Mutating an antibody Fv against a bacterial UPF0033 domain-containing protein

The surface this antibody covers on its target, a bacterial UPF0033 domain-containing protein, is made of helices and the loops beside them. It includes a hydrophobic patch, a basic edge and a cluster of acidic side chains.

Target sequence: MNGIKPDKVQESVGQACPMPIVHMAKNMRTMSAGQVLEIKADDEGAHADIRSWCEQTGNEFLGEEDAGEYFRYFVRRKA

Starting Fv: VH: QVQLQQSGADLVRPGASVKLSCTASGFTMTRIYIHWVKQRPEQGLEWIGRIFARTQEAKYAPKFQDKATLTADTSSNTAYLQLSSLTSEDTAVYYCGRFDPGDSWGQGTTLTVSS VL: DIVMTQSQKLMSTSVGDRVSITCKASQILDDVVAWYQQKPGQSPKPLIYLQSFRNTGVPDRFTGSGSGTDFTLTINNVQSDDLADYFCLQESENSYTFGAGTKLELK

The predicted pose of the binder on its target:
């Protein structure tokens, strides 16, 4: 992701869906508005799940990056 | 459309082994976790385990550790559930599927273990 | 291991009613509860994830609620198409366990 610096990194490699989403929801509760969470996950299904969760909660999906062994997802906590 | 197609109904004898299949269409299962679930009318749904096809890493519920073996073949886009030492307790419908908000399960495979 | 108990095996209802299906966990859960619908001869269909979020295409008359050990699926304005079996599922890190199910039938 184009120079985005996360405020927190979530380690979810080896976690089948929905566990990355569960942990994302928990992390978001501890984060301040405008902060960015990076989620590392290897389940390709997490892409759709994270977007759906963001749409339902109003949090911003910033993008994703394929890092080979895992994906990097970036979500901004809503204002 | 993402779909999981399961093998047809099977009738087997006690003591034998069987291998059930689950083929993905509309996506490549290489980087997807595939789960397997057993359903009997009176015992409901039981999670068997799950596999990540790229690494072949599988995890099992304790009850199924010595009963089930999960494998996947990325070249055929197919996951497999092998059940060993079959007994009447293994008579059930077996589903493959994904536990995420946007996906569905296969149609199920009925396995009957009978003498 | 976490046990999920659905105390009602069978519930009778009429079209237009509001029904609540309950699920009790043997220990406190951190909102990792899902609900599934299953019609005769069909595979389970996801309805609710993370206790209260609807899956894509699920009508808003299905709502999930609860916390701790007590979780509820509520169906408002029941339709004939809602007559099915309903299962709760907990999805903790090392355990996936289903409730035994609640059958919703027309009376």
């Amino acid at each position: 992701m184009n120079g985005i610096k996360p405020d927190k990194v979530q380690e979810s490699v080896g976690q089948a869906c929905p566990m990355p989403i569960v942990h994302m929801a928990k992390n978001m509760r501890t984060m301040s508005a405008g902060q960015v969470l990076e989620i590392k996950a290897d389940d390709e299904g997490a892409h759709a799940d994270i977007r759906s969760w963001c749409e339902q909660t109003g949090n911003e999906f910033l993008g994703e990056e394929d890092a080979g062994e895992y994906f990097r997802y970036f979500v901004r906590r809503k204002a | 459309q993402v779909q999981l197609q399961q093998s047809g109904a099977d009738l087997v004898r006690p003591g034998a082994s069987v291998k059930l299949s689950c083929t993905a269409s509309g996506f490549t299962m290489t980087r997807i976790y595939i789960h397997w679930v057993k359903q009997r009318p009176e015992q409901g749904l039981e999670w068997i385990g799950r596999i990540f096809a790229r690494t072949q890493e599988a995890k099992y519920a304790p009850k199924f550790q010595d009963k089930a073996t999960l494998t996947a073949d990325t070249s055929s886009n197919t996951a497999y559930l092998q059940l060993s030492s079959l007994t009447s307790e293994d008579t059930a419908v077996y589903y493959c599927g994904r536990f995420d908000p946007g996906d569905s399960w296969g149609q199920g495979t009925t396995l009957t273990v009978s003498s | 291991d976490i046990v999920m108990t659905q105390s009602q095996k069978l519930m009778s209802t009429s079209v237009g009613d509001r029904v609540s299906i309950t699920c009790k966990a043997s220990q406190i859960l951190d909102d990792v509860v899902a609900w599934y619908q299953q019609k005769p001869g069909q595979s389970p269909k996801p309805l609710i994830y993370l206790q209260s979020f609807r899956n894509t295409g699920v009508p808003d008359r299905f709502t999930g609620s609860g916390s701790g050990t007590d979780f509820t699926l509520t169906i408002n304005n029941v339709q004939s198409d809602d007559l099915a079996d309903y299962f709760c599922l907990q999805e903790s890190e090392n355990s996936y366990t289903f409730g035994a199910g609640t059958k919703l039938e027309l009376k």

Binder residues carry the prefix H: for the heavy chain or L: for the light chain, with sequential numbering along each, and target residues have no prefix. Each candidate is built from, and compared with, the best design so far, called the incumbent. All structures and binding effects here are computed, not measured in a laboratory.

What happens when L:Phe53 to Leu in CDR-L2 is paired with L:Tyr96 to Ser in CDR-L3?

Prediction: Predicted binding is essentially unchanged, and the starting design remains the incumbent. The phenylalanine lies against the target's Trp53, Gln56 and Thr57, and leucine keeps Trp53 and Gln56. L:Tyr96 only grazes Ala16 and Met19, so little seems to be lost when serine makes no lasting contact.

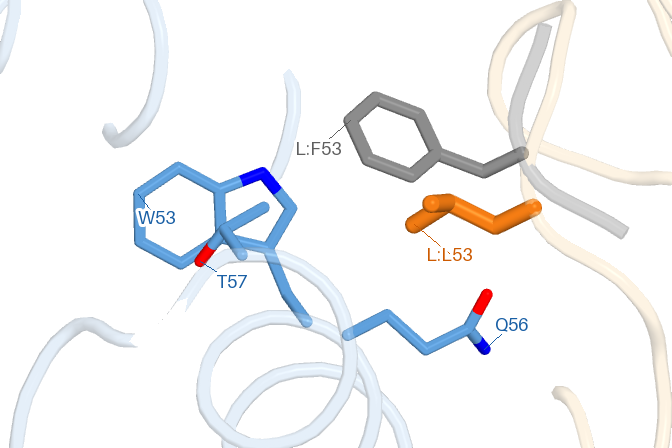
L:Phe53 to Leu beside Trp53, Gln56 and Thr57, with the old side chain gray, the new one orange and target residues blue. In every panel, a dashed line is a polar contact in that particular model; a bond that most other predictions lack is treated as absent in the text.

How does L:Glu91 to Gln, in CDR-L3, fare?

Prediction: Predicted affinity stays about level, and the mutation is not kept. Either side chain rests against Pro18, which suggests that this contact depends more on shape than on charge. Elsewhere, hydrogen bonds form from L:Tyr49 to Ser52 and from L:Tyr96 to the Cys17 backbone, while H:Tyr33 loses its bond to Asp42.

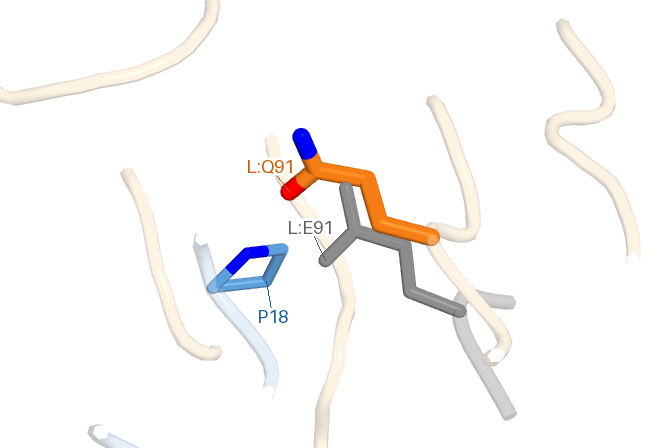
L:Glu91 to Gln, with the target's Pro18.

What is the effect of L:Asp30 to Glu in CDR-L1?

Prediction: There is no clear predicted gain or loss, so the incumbent stays. Both acids lie against Lys26 and form a salt bridge with it. The flexible lysine probably accommodates either length.

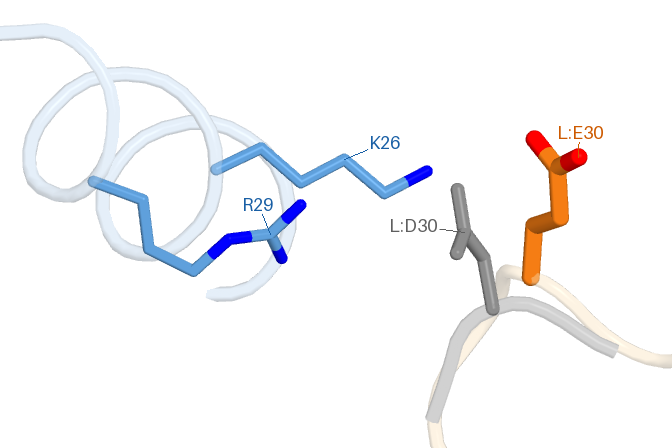
L:Asp30 to Glu, with Lys26 and Arg29 of the target.

What follows from H:Pro101 to Phe in CDR-H3?

Prediction: Predicted affinity increases, and this candidate becomes the incumbent. Proline simply rests against Asp49. Phenylalanine keeps that contact, reaches Ser52 and makes a backbone hydrogen bond to Asp49, while neighboring H:Asp100 settles against Gly45. Proline has no backbone NH to donate, so the gain may come as much from supplying that group as from adding a ring.

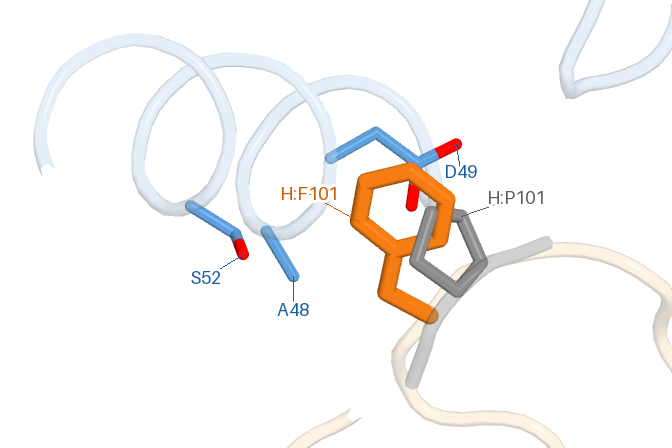
H:Pro101 to Phe near Ala48, Asp49 and Ser52.

What if L:Asp30 to Glu is combined with the framework mutation L:Tyr49 to Asp?

Prediction: The candidate is predicted to bind far worse and is set aside. It has no reliable modelled placement, so its contacts cannot be read. The glutamate was tolerated earlier, which casts suspicion on L:Asp49. However, L:Tyr49 has no steady contact with the target in the incumbent, so lost contacts do not explain the result.

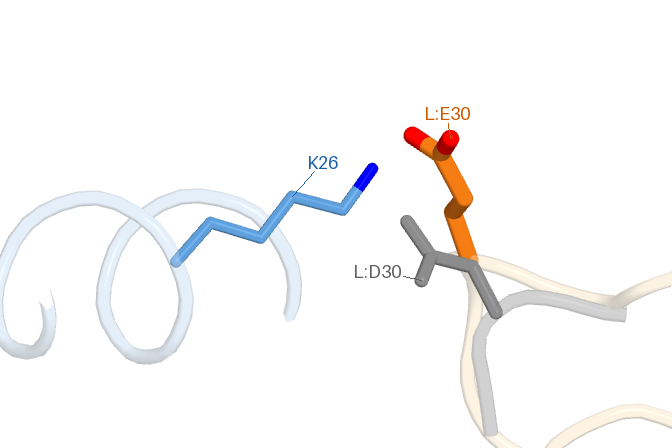
L:Asp30 to Glu near Lys26, with the candidate laid onto the incumbent's pose.

How does the design respond to H:Arg31 to Gln in CDR-H1 together with H:Asp100 to Asn in CDR-H3?

Prediction: Predicted affinity is much lower, and neither mutation is kept. The arginine residue bonds backbone to backbone with Glu44, forms a salt bridge with Asp66, hydrogen bonds to the Gly68 backbone and leans on Phe71. In the candidate the binder shifts, and glutamine only brushes Glu44, Gly45, His47 and Ala48. H:Asp100 sits against Cys17 and Gly45, whereas asparagine just skims Cys17 and Pro18. Losing the arginine's network is a plausible cause, though this pair does not isolate it.

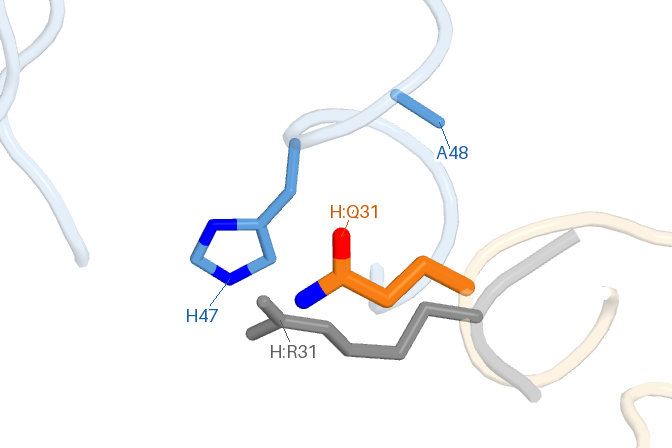
H:Arg31 to Gln near His47 and Ala48, with the old binder laid onto the new pose.

What comes of H:Tyr33 to Leu in CDR-H1 plus H:Phe52 to Tyr in CDR-H2?

Prediction: The result is a large predicted loss, and the incumbent stands. H:Tyr33 lies against Ala16, Asp42 and Asp43 and hydrogen bonds to Asp42, which H:Phe52 also touches. Leucine cannot make that bond, and a new hydroxyl at H:52 might crowd the same loop. Either could be responsible, and the candidate cannot be placed on the target with confidence.

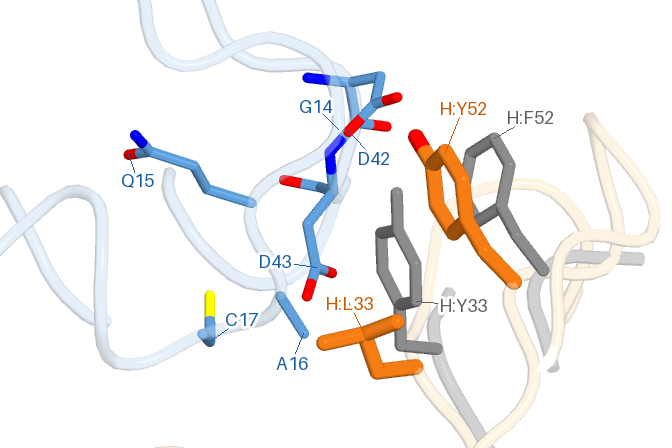
H:Tyr33 to Leu and H:Phe52 to Tyr, laid onto the incumbent's pose near Ala16, Asp42 and Asp43.

Where do H:Asp100 to Asn and H:Phe101 to Met, both in CDR-H3, leave the design?

Prediction: Predicted binding is about the same, so the pair is not adopted. Asparagine keeps the Cys17 contact, touches Asp49 and removes a negative charge close to Asp43 and Asp49, with no evident net benefit. Methionine preserves the backbone bond to Asp49 and lies against Asp49, Ser52 and Trp53. Tolerance of asparagine here points toward H:Arg31 to Gln as the likelier cause of the earlier loss.

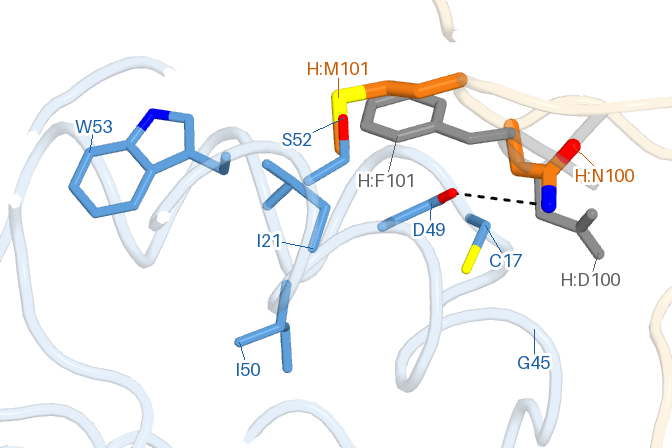
H:Asp100 to Asn and H:Phe101 to Met among target residues including Cys17, Asp49, Ser52 and Trp53.

What does H:Arg54 to Tyr, in CDR-H2, do?

Prediction: Predicted affinity decreases sharply, and the candidate is dropped. Arginine hydrogen bonds to the Gly68 backbone and rests along Glu69, while the tyrosine version yields no dependable pose. With the rest of this incumbent unchanged, a rigid, neutral ring may fit that acidic loop less readily than a flexible, positive side chain.

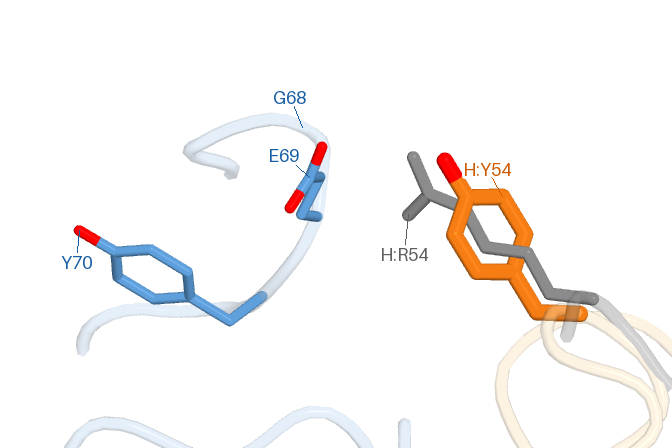
H:Arg54 to Tyr near Gly68, Glu69 and Tyr70, with the candidate laid onto the incumbent's pose.

How does H:Phe101 to Thr compare with the incumbent?

Prediction: It is predicted to bind about equally well, and phenylalanine stays. Threonine gives up Ser52 but retains the packing and backbone bond with Asp49, and adds a side-chain hydrogen bond to it. The similar showing of phenylalanine, methionine and threonine supports the idea that their shared backbone NH is the advantage over proline.

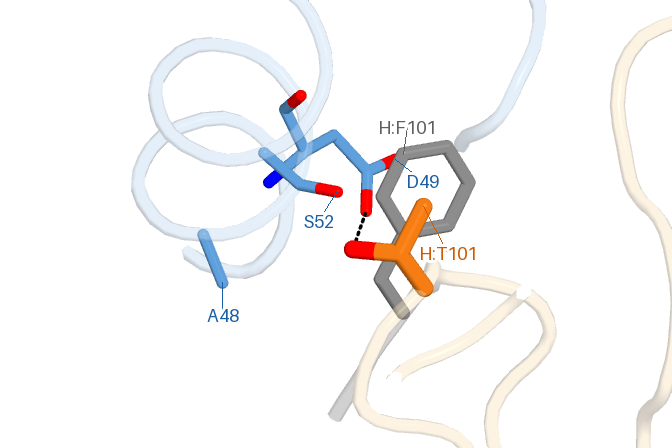
H:Phe101 to Thr beside Ala48, Asp49 and Ser52.

What is the outcome of H:Asp100 to Leu?

Prediction: Predicted binding is greatly reduced, so aspartate is retained. Leucine leaves Cys17 and Gly45 for the hydrophobic Pro18 and Ile21, and the binder shifts. H:Arg31 loses its bonds to Glu44, Asp66 and Gly68, and new contacts elsewhere apparently fail to compensate. Although aspartate sits near like charges, a small polar residue here seems to keep the heavy chain in register.

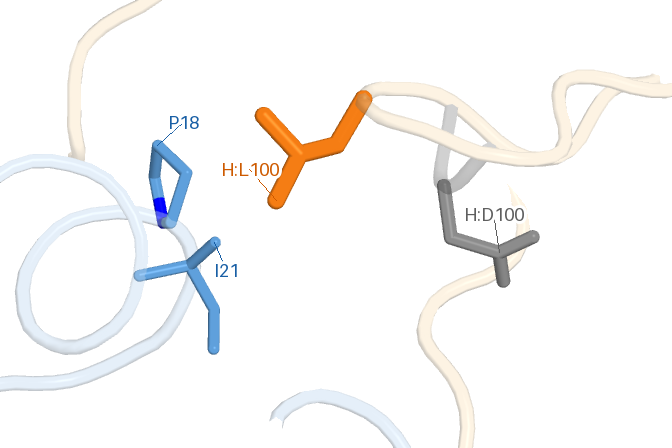
H:Asp100 to Leu near Pro18 and Ile21, with the old binder laid onto the new pose.

What happens with L:Glu93 to Gln in CDR-L3?

Prediction: Predicted affinity is far lower, and the incumbent holds. The glutamate makes only glancing contact with Gly14, Gln15 and Met19, yet the glutamine version has no trustworthy pose. The charge may matter, but the contacts do not show why.

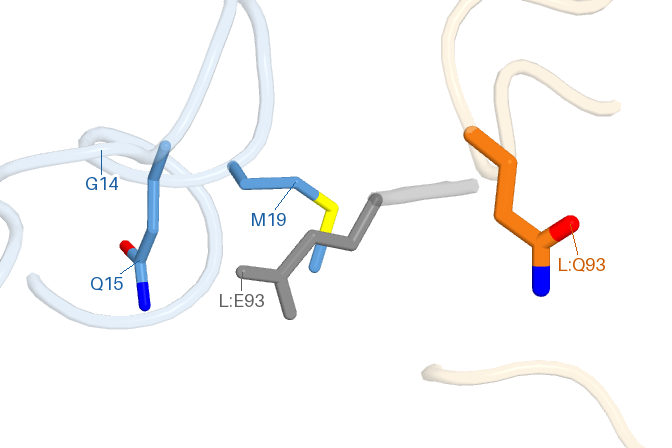
L:Glu93 to Gln, with Gly14, Gln15 and Met19 of the target.

How does L:Leu50 to Ile, in CDR-L2, turn out?

Prediction: Predicted affinity hardly moves, and leucine stays. Both isomers nestle against Ile21 and Val22, so this hydrophobic patch appears to accept either branching pattern.

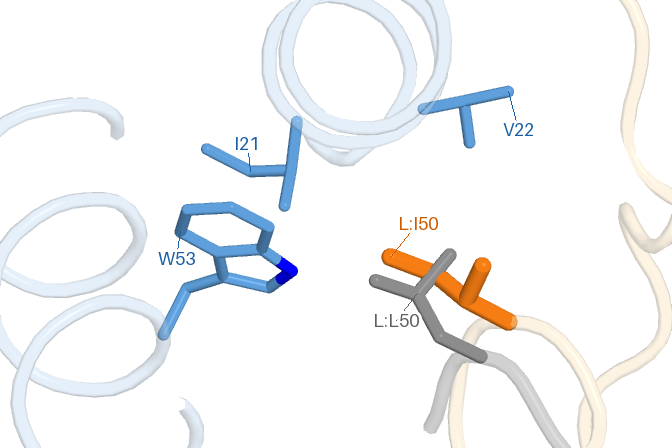
L:Leu50 to Ile beside the target's Ile21, Val22 and Trp53.

What results from H:Tyr33 to His together with H:Arg54 to Tyr?

Prediction: Predicted binding is improved, and both mutations pass into the new incumbent. H:Tyr33 hydrogen bonds to Asp42, whereas histidine bonds to Asp43 through both side chain and backbone, still touching Ala16. H:Tyr54 trades the arginine's bond to the Gly68 backbone for a hydrogen bond to Glu69. Meanwhile H:Arg31 lets go of Asp66 and Phe71 and settles against Glu44, and H:Phe101 reaches Pro18.

The same tyrosine alone brought a large predicted loss, so its effect depends on the residue at H:33. The smaller histidine may seat the heavy chain in a way that accommodates it, although histidine is not tested alone.

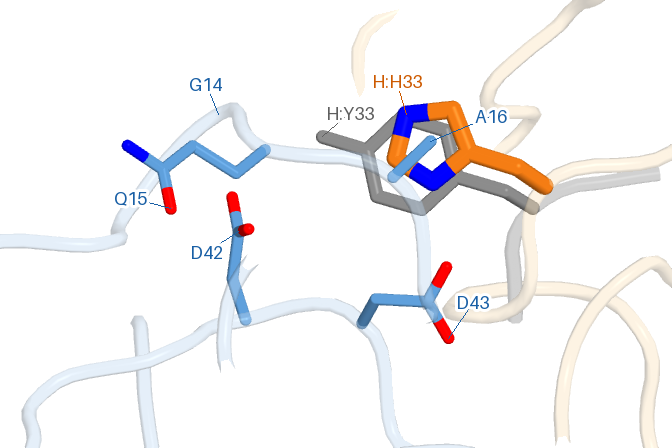
H:Tyr33 to His among Gly14, Gln15, Ala16, Asp42 and Asp43.

What is the effect of H:Ile32 to Ser in CDR-H1?

Prediction: Predicted affinity decreases steeply, and isoleucine is kept. It presses against Glu44, while serine barely reaches Asp43. Its neighbors suffer too, as H:Arg31 loses its packing against Glu44 and H:His33 its backbone bond to Asp43. The isoleucine's bulk probably braces this stretch of the loop.

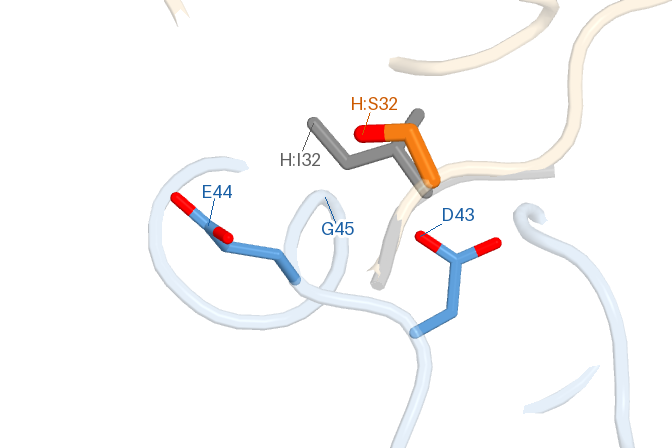
H:Ile32 to Ser near Asp43, Glu44 and Gly45.

How does a candidate with H:Phe52 to Leu and H:Phe101 to Val fare?

Prediction: It is predicted to bind much worse, leaving the incumbent in place. The H:Phe52 ring covers Asp42 and Asp43, but leucine only grazes Asp42. Valine keeps the backbone bond to Asp49 and touches Ala48, yet loses Pro18 and Ile21. The packing of H:Arg31 on Glu44 and the backbone bond of H:His33 to Asp43 also disappear. Earlier tolerance at H:101 makes H:52 the likelier cause, but valine is not tested separately.

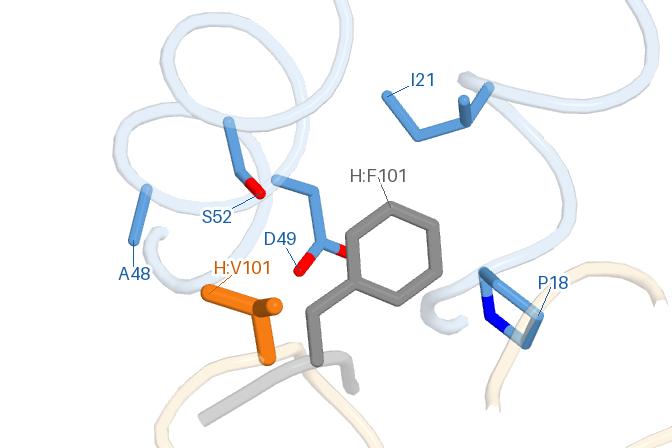
H:Phe101 to Val, with Pro18, Ile21, Ala48, Asp49 and Ser52.

The best design overall carries H:Tyr33 to His, H:Arg54 to Tyr and H:Pro101 to Phe. Its predicted affinity is far higher than that of the starting Fv, and its interface is modelled with confidence.

Final Fv: VH: QVQLQQSGADLVRPGASVKLSCTASGFTMTRIHIHWVKQRPEQGLEWIGRIFAYTQEAKYAPKFQDKATLTADTSSNTAYLQLSSLTSEDTAVYYCGRFDFGDSWGQGTTLTVSS VL: DIVMTQSQKLMSTSVGDRVSITCKASQILDDVVAWYQQKPGQSPKPLIYLQSFRNTGVPDRFTGSGSGTDFTLTINNVQSDDLADYFCLQESENSYTFGAGTKLELK

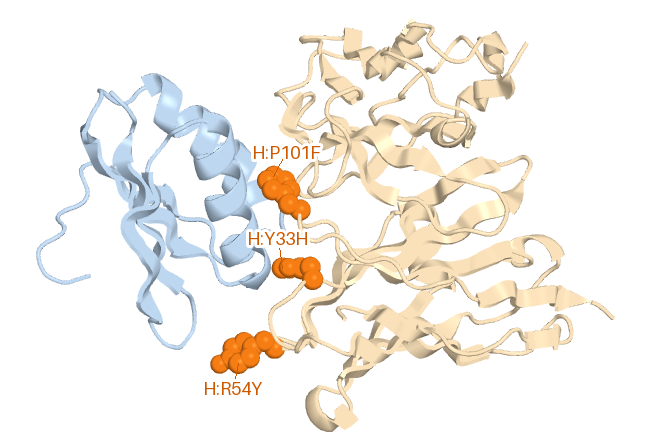
The whole final complex, with the target pale blue, the binder pale orange and side chains that differ from the start as orange spheres.

Against this target, the predictions favor a heavy chain fitted closely to the acidic run from Asp42 to Glu44. That means arginine at H:31, a bulky hydrophobic residue at H:32, a hydrogen-bonding ring at H:33 and probably phenylalanine at H:52. Tyrosine at H:54 suits Glu69 when histidine occupies H:33, while arginine is preferred alongside H:Tyr33. In CDR-H3, they favor a small polar residue at H:100 and a backbone NH at H:101 to bond with Asp49, where several side chains appear to serve.

On the light chain, the modelled interface sets hydrophobic side chains at L:32 and L:50 against Val22, and at L:53 against Trp53. Acids at L:30 and L:31 pair with Lys26 and Arg29. Glutamate is favored at L:93, where it hydrogen bonds to His23 in the final model, and conservative mutations at L:30, L:50 and L:91 make little predicted difference.

The predictions argue against proline at H:101, leucine at H:100, serine at H:32 and glutamine at L:93. Less certainly, because the evidence comes from paired mutations, they also discourage glutamine at H:31, leucine at H:33, replacing H:Phe52, and aspartate at L:49.